# Side-chain recognition between a minibinder and Phage Tail Protein X

An aspartate sits beside a tryptophan in a helix of Phage Tail Protein X from Negativicutes, where it can form hydrogen bonds through both its carboxylate and its backbone. Facing it is a loop of an 88-residue minibinder, whose strands cover the neighbouring surface. Every structure and outcome here is computed, and none rests on a binding measurement.

Target sequence: MVDTYTTRSGDTWDLIAYEQMGDCRYVDLLIDANRAHVHTGIFAAGTVLAIPPIPIDGRTKNLPPWRR

Starting binder sequence: SVRVEYIYIGNAENVSPELLQRILDAALDLLRAGALYGEYIFIDKNGKEHIIIVNAGIPEGDAIVKTFVIYDPKTDEIFVIHIKYVEQ

This is the structural model for those sequences.
């Protein structure tokens, strides 16, 4: 099952990753799932994006060091 | 002024160290200038365009994590730079 998110005017990749995936570090994963929109800097309202599943790391979470 | 606490670079295993350093320097310049989110074009010394997408920034305590997505329109590849910083 793949969740989706419909953008609002003024959304950016980091805001969407933060709100929908829990952390802006997931921006690269989010973009990879939505390659048709890779050029977008600031979204208009109404773009439907796939929200990929968050990888689970058995050693450490896939978090940047500052999140610890 | 700003104090950079940490820099995290993702998906850059195929980016030359020279290009990575130059784009990181550009991202730091944008950060220090207080650039708002949007698109910025970086022209390397060979005249090749790289698009730096400056994201909104996410507060973390008294710091902010600013994310830069670097898009190469020739290869359709991206990499990311996350800079955590505190305003002084």
């Amino acid at each position: 099952m793949v969740d989706t998110y419909t953008t609002r005017s003024g959304d950016t990749w980091d805001l969407i990753a933060y709100e929908q995936m829990g952390d802006c570090r997931y921006v690269d994963l989010l973009i990879d799932a939505n390659r048709a929109h890779v050029h977008t800097g600031i979204f208009a309202a109404g773009t439907v994006l796939a929200i990929p599943p968050i990888p689970i790391d058995g050693r450490t979470k896939n978090l940047p060091p500052w999140r610890r | 002024s700003v104090r950079v606490e940490y820099i995290y670079i993702g998906n850059a295993e195929n980016v030359s160290p020279e290009l990575l350093q130059r784009i990181l320097d550009a991202a730091l310049d944008l950060l220090r200038a207080g650039a708002l989110y949007g698109e910025y074009i970086f022209i390397d010394k060979n005249g090749k365009e790289h698009i730096i997408i400056v994201n909104a920034g996410i507060p973390e305590g008294d710091a902010i994590v600013k994310t830069f997505v670097i898009y190469d329109p020739k290869t359709d590849e991206i990499f990311v730079i996350h800079i955590k910083y505190v305003e002084q």

Each round mutates the binder and compares the variant with the parent sequence, the best design up to that point.

## Round 1: p.Asn55Tyr

Binder loop residue Asn55 rests against target Thr12 and Asp14 and hydrogen-bonds to the backbone of Trp13 and Asp14. Predicted binding strength for the tyrosine variant is lower than for the parent sequence.

The ring contacts target Thr12, Trp13 and Asp14 and bonds to the Gly41 backbone, but binder Glu39 and Ala56 lose their hydrogen bonds to the target. Its bulk probably disturbs these neighbours.

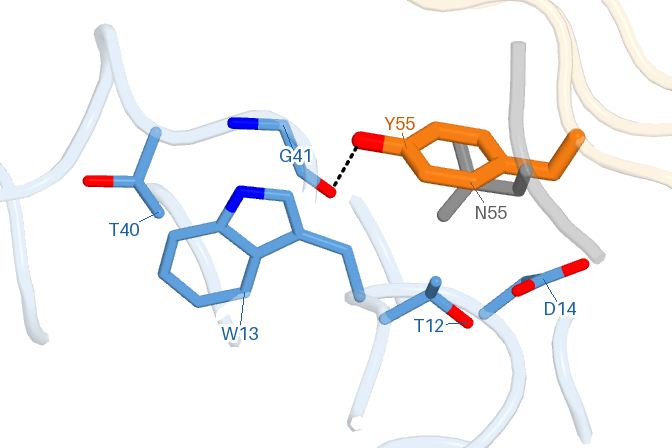
The p.Asn55Tyr site, with the old side chain gray, the new one orange, and target Thr12, Trp13, Asp14, Thr40 and Gly41 blue. The close-ups each come from a single predicted structure, whose polar contacts are dashed; the discussion ignores those that don't recur across predictions.

## Round 2: p.Asn11Gly

Asn11, in a binder loop, only grazes target Asp28. Replacing it with glycine leaves predicted affinity essentially unchanged. Glycine makes no lasting contact, while binder Glu39 settles against target Gly41. The amide apparently contributes little.

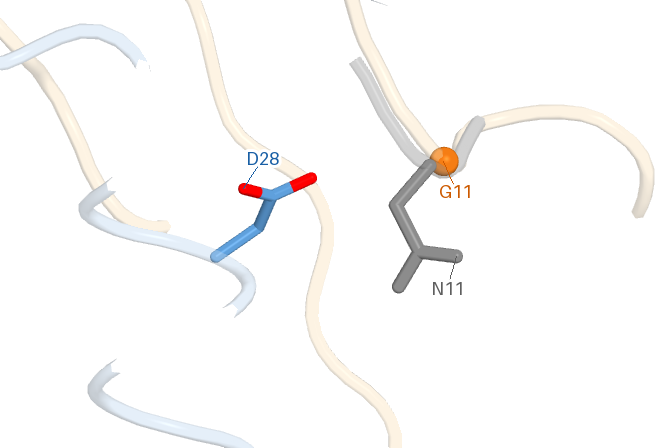
The p.Asn11Gly site with target Asp28.

## Round 3: p.Glu39Leu and p.Glu60Arg

Binder Glu39, on strand 2, hydrogen-bonds to the target Gly41 backbone, and binder Glu60, on strand 4, forms a salt bridge with target Arg67. The predicted change in binding for the pair is a large decrease.

No reliable binding arrangement emerges. Leucine's side chain cannot hydrogen-bond and arginine reverses a charge, so either could be responsible.

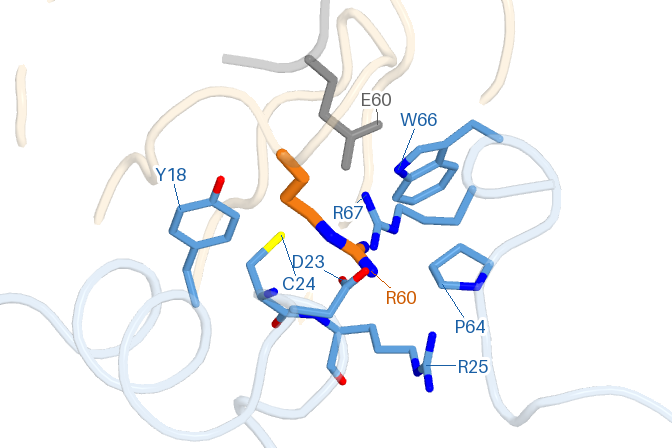
The p.Glu60Arg site, with the variant laid onto the parent's pose, among target residues including Asp23, Arg25 and Arg67.

## Round 4: p.Ile53Leu

Ile53, on binder strand 3, lies against target His39 and Gly41. Leucine here yields a binder predicted to be about equivalent to the parent sequence. It only brushes target Val38, His39 and Thr40, and binder Glu39 loses its hydrogen bond, which suggests that this edge of the interface tolerates some loosening.

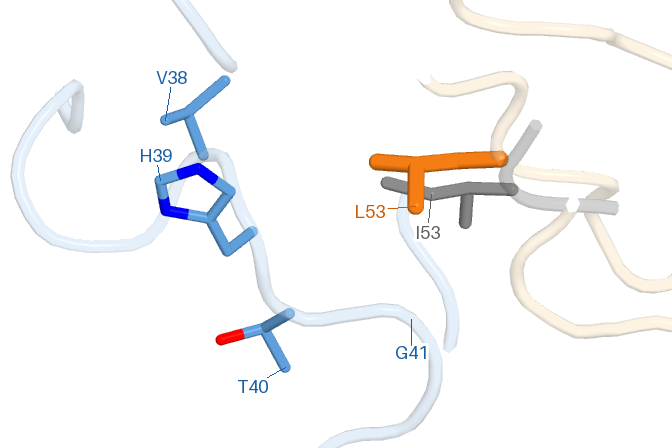
The p.Ile53Leu site with target Val38, His39, Thr40 and Gly41.

## Round 5: p.Ile58Tyr

Ile58, on binder strand 4, nestles among target Asp14, Leu15, Tyr18 and Cys24. Computed binding strength for the tyrosine variant is far lower than for the parent sequence. The binder can no longer be placed with confidence, plausibly because a long, rigid ring does not fit the space that isoleucine occupies.

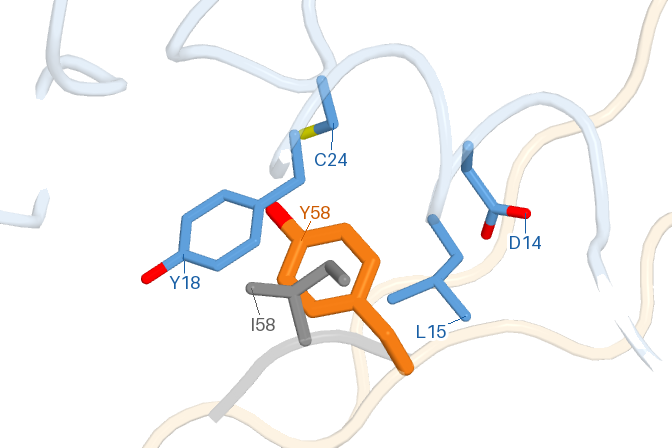
The p.Ile58Tyr site with target Asp14, Leu15, Tyr18 and Cys24.

## Round 6: p.Ile78Tyr

Ile78, on binder strand 6, touches Asp28 and Ile31 of a target helix. Tyrosine at this position raises predicted affinity, and the variant becomes the parent sequence.

It keeps both contacts, reaches target Asp32, Arg35 and Val38, and hydrogen-bonds to Asp32 and the Asp28 backbone. A ring tipped with a hydroxyl seems well matched to this mixture of nonpolar and charged residues.

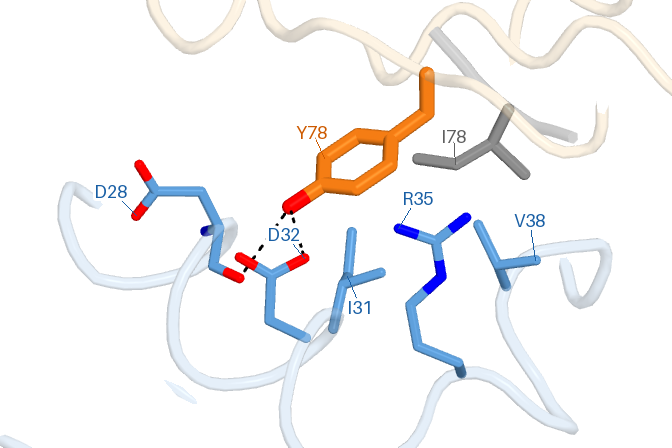
The p.Ile78Tyr site with target Asp28, Ile31, Asp32, Arg35 and Val38.

## Round 7: p.Ile53Thr and p.Ile58Ala

Binder Ile53 now covers target His39, Thr40 and Gly41, while binder Ile58 meets target Asp14, Leu15, Tyr18 and Cys24. The computed effect of shrinking both is a steep decrease in binding.

Threonine retains only target Gly41, and alanine only Tyr18 and Cys24. Binder Asp76 also loses a salt bridge to target Arg35. Reduced hydrophobic burial is a likely cause, though the two mutations cannot be judged separately.

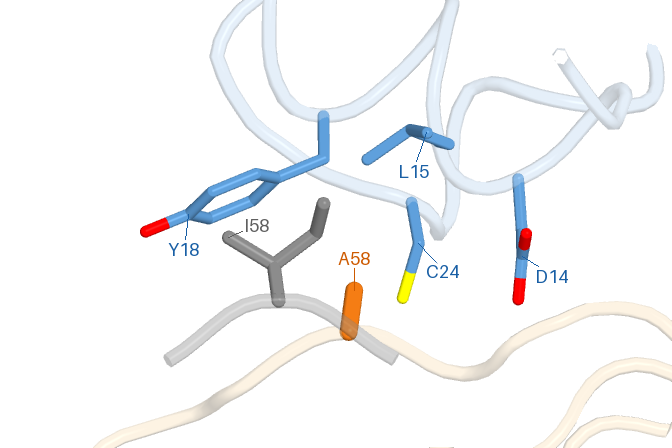
The p.Ile58Ala site with target Asp14, Leu15, Tyr18 and Cys24.

## Round 8: p.Pro17Gln

Pro17, in the binder's first helix, has no regular partner on the target. Glutamine gives a binder expected to be on a par with the parent sequence. It makes no lasting contact either, as one would expect of a position outside the interface.

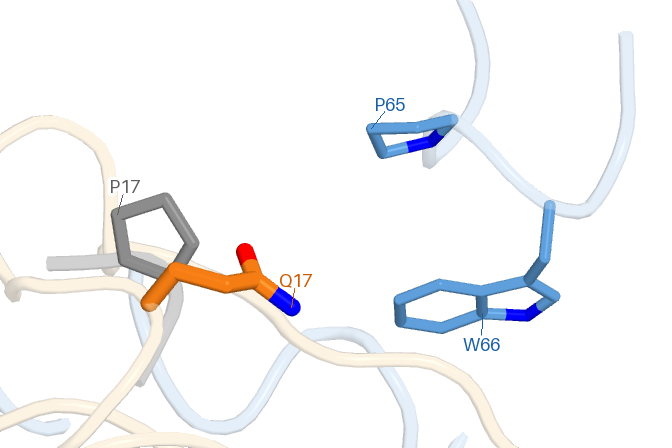
The p.Pro17Gln site with target Pro65 and Trp66.

## Round 9: p.Gly57Arg

Binder loop residue Gly57 hydrogen-bonds through its backbone to target Asp14. Modelled binding for the arginine variant is far weaker than for the parent sequence.

Arginine finds no stable partner and that bond disappears, as do those from binder Asn55 to target Trp13 and binder Glu39 to target Gly41. The loop may need a backbone conformation that glycine adopts most easily.

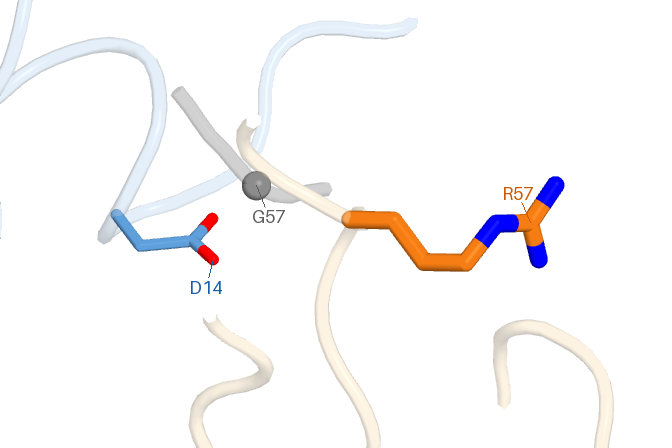
The p.Gly57Arg site with target Asp14.

## Round 10: p.Gly38Val

Gly38, on binder strand 2, makes glancing contact with target Ile42. Introducing valine sharply lowers predicted affinity. The complex has no dependable geometry, perhaps because a branched side chain crowds either the interface or the binder's own fold.

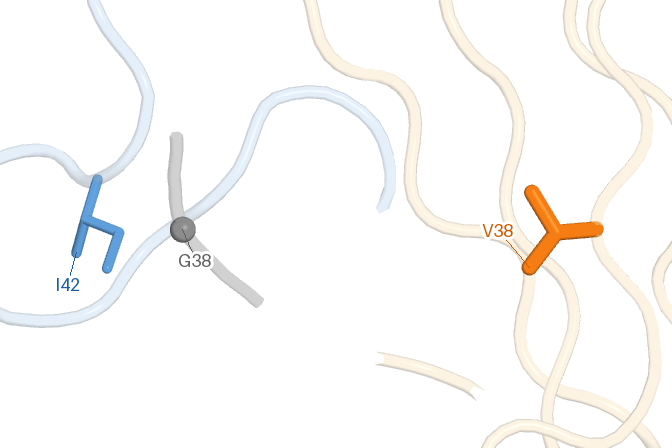
The p.Gly38Val site, with the variant laid onto the parent's pose, beside target Ile42.

## Round 11: p.Gly10Lys and p.Asn55Leu

Gly10, on binder strand 1, has no persistent target contact, while binder Asn55 touches target Thr12 and bonds to the Trp13 and Asp14 backbone. The predicted change in binding is an increase, and both mutations join the parent sequence.

Lysine forms a salt bridge with target Asp28 and a hydrogen bond to the Arg25 backbone. Leucine gives up asparagine's hydrogen bonds but lies against target Thr12, Trp13 and Asp14. The gain may come from charge pairing, compact nonpolar packing or both.

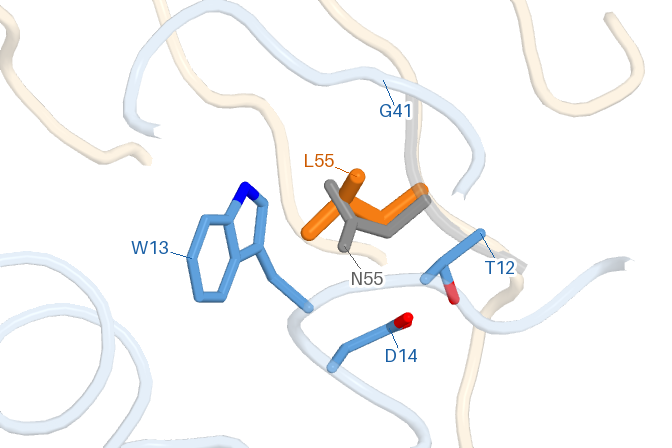
The p.Asn55Leu site with target Thr12, Trp13, Asp14 and Gly41.

## Round 12: p.Val69Met and p.Val80Ser

Binder Val69 and Val80, on strands 5 and 6, touch target Ile31 and Val27, respectively. Together the mutations yield a binder predicted to be looser.

Methionine adds contact with target Val38. Serine trades target Val27 for a hydrogen bond to Asp28, and binder Lys10 loses its salt bridge and hydrogen bond. Serine may compete with lysine for the aspartate, although methionine could share the blame.

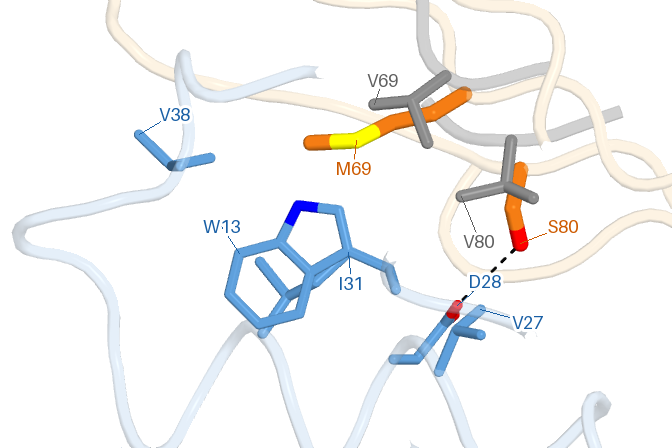
The p.Val69Met and p.Val80Ser sites with target Trp13, Val27, Asp28, Ile31 and Val38.

## Round 13: p.Val80Ala and p.Lys84Tyr

On binder strand 6, Val80 meets target Val27, and Lys84 sits near the like charge of target Arg25. Expected binding strength for the double variant is lower than for the parent sequence.

Alanine scarcely reaches target Val27, tyrosine leans on target Pro64, and binder Lys10 loses its bond to the target Arg25 backbone. These losses may outweigh any relief of repulsion, but neither mutation is tested alone.

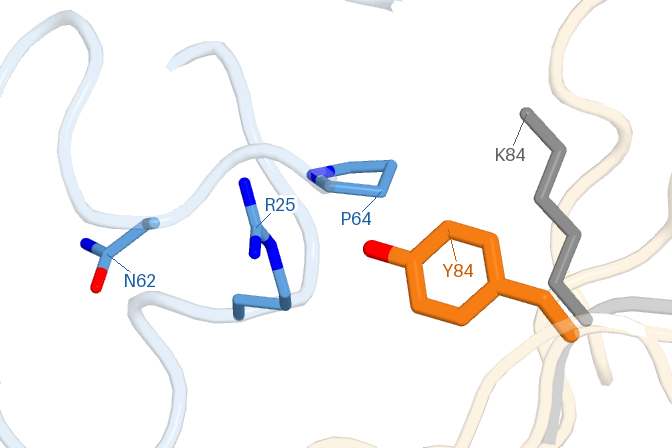
The p.Lys84Tyr site with target Arg25, Asn62 and Pro64.

## Round 14: p.Tyr37Pro

Binder loop residue Tyr37 rests on target Ile42. Exchanging it for proline raises computed affinity, and the mutation is carried forward.

Proline only skims that isoleucine, while binder Asp76 regains a salt bridge to target Arg35 lost in round 11. The local contacts do not explain the gain, though proline might stiffen the loop favorably.

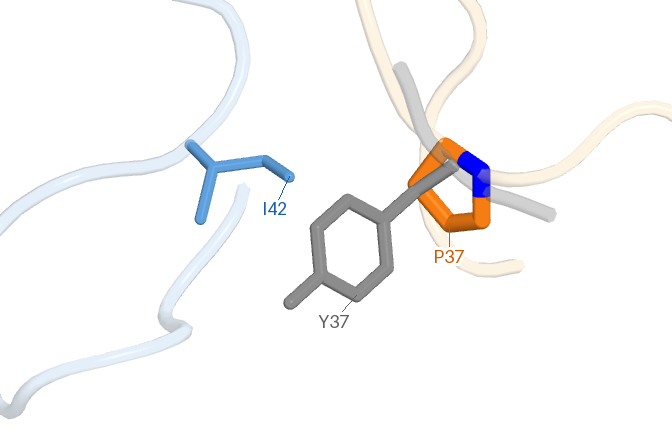
The p.Tyr37Pro site with target Ile42.

## Round 15: p.Tyr71Trp

Tyr71, on binder strand 5, covers target Val38 and His39. The predicted change in binding with tryptophan is negligible, so tyrosine stays. The larger ring meets the same two residues, suggesting that either aromatic side chain is sufficient.

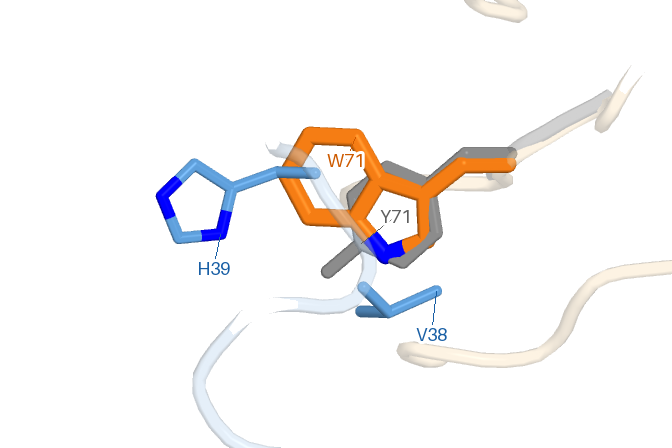
The p.Tyr71Trp site with target Val38 and His39.

## Round 16: p.Leu55Arg

Binder Leu55 sits against target Thr12, Trp13 and Asp14. Arginine yields a binder modelled as far looser, with no trustworthy placement on the target. A nearby aspartate evidently does not guarantee a useful salt bridge. As with tyrosine, the side chain may be too large.

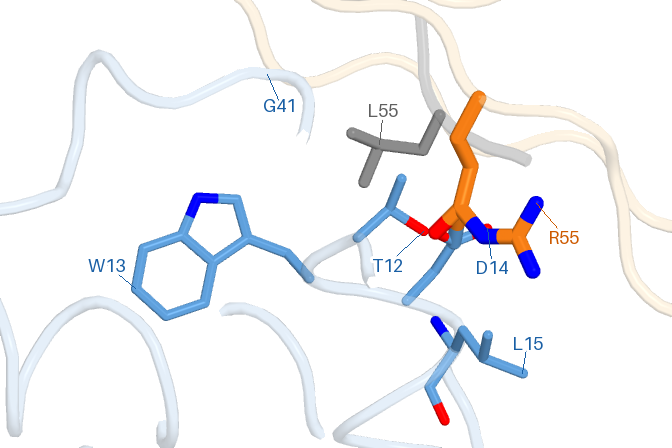
The p.Leu55Arg site with target Thr12, Trp13, Asp14, Leu15 and Gly41.

## Round 17: p.Asp76Asn and p.Tyr78His

Asp76, on binder strand 6, holds target Arg35 by a salt bridge and a backbone hydrogen bond, while binder Tyr78 spans target Asp28, Ile31, Asp32, Arg35 and Val38. Predicted binding strength for this variant is lower than for the parent sequence.

Asparagine merely grazes target Val38, and histidine keeps only Ile31 and Val38. Both positions lose their polar bonds, which probably accounts for the decline, in unknown shares.

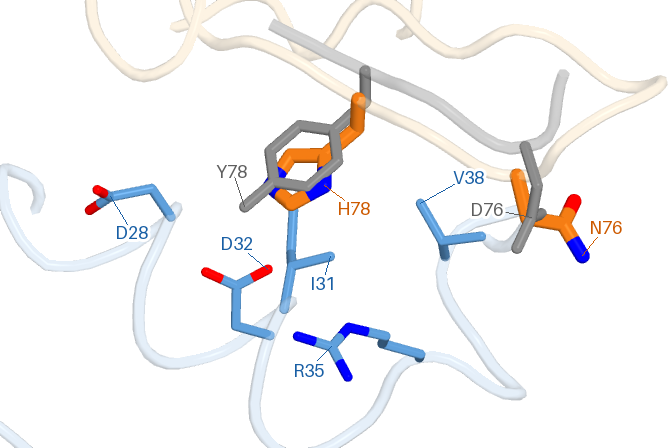
The p.Tyr78His and p.Asp76Asn sites with target Asp28, Ile31, Asp32, Arg35 and Val38.

## Round 18: p.Thr67Ser

Thr67, on binder strand 5, lightly touches target Asp14, Cys24 and Val27. Serine keeps predicted affinity about the same, and the parent sequence stands. Only the faint contact with target Asp14 remains, so threonine's methyl group appears dispensable.

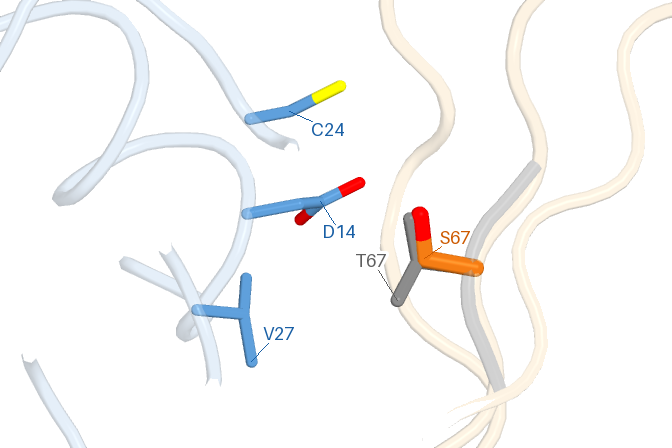
The p.Thr67Ser site with target Asp14, Cys24 and Val27.

## What the target asks of a binder

The best design carries p.Gly10Lys, p.Tyr37Pro, p.Asn55Leu and p.Ile78Tyr. Its interface is confidently modelled, and its predicted binding is far better than that of the starting design.

Final binder sequence: SVRVEYIYIKNAENVSPELLQRILDAALDLLRAGALPGEYIFIDKNGKEHIIIVLAGIPEGDAIVKTFVIYDPKTDEYFVIHIKYVEQ

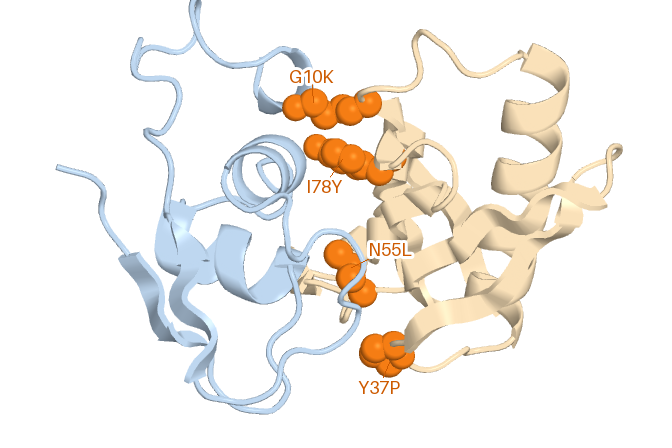
The whole final complex, with the target pale blue, the binder pale orange and the side chains that differ from the start as orange spheres.

Around target Asp14, the predictions favor a closely fitted binder segment: a medium-sized, uncharged residue such as leucine at 55, backbone hydrogen bonds from Ala56 and Gly57, and isoleucine at 58. Along the target surface from Val27 to Arg35, they favor binder Tyr78 for combined packing and hydrogen bonding. Paired mutations also support binder Lys10 opposite target Asp28, binder Asp76 opposite target Arg35, and valines at binder positions 69 and 80. Elsewhere in the binder, proline is preferred to tyrosine at 37, while 53 accepts isoleucine or leucine and 71 accepts tyrosine or tryptophan.

The predictions disfavor tyrosine or arginine at binder position 55, tyrosine at 58, and bulky replacements for Gly38 or Gly57. They also argue against removing the acids at 39 and 60 together, or shrinking 53 and 58 together. Added bulk is favored at 78, where it reaches new partners, whereas the segment facing target Asp14 seems to need side chains closely matched in size to the space available.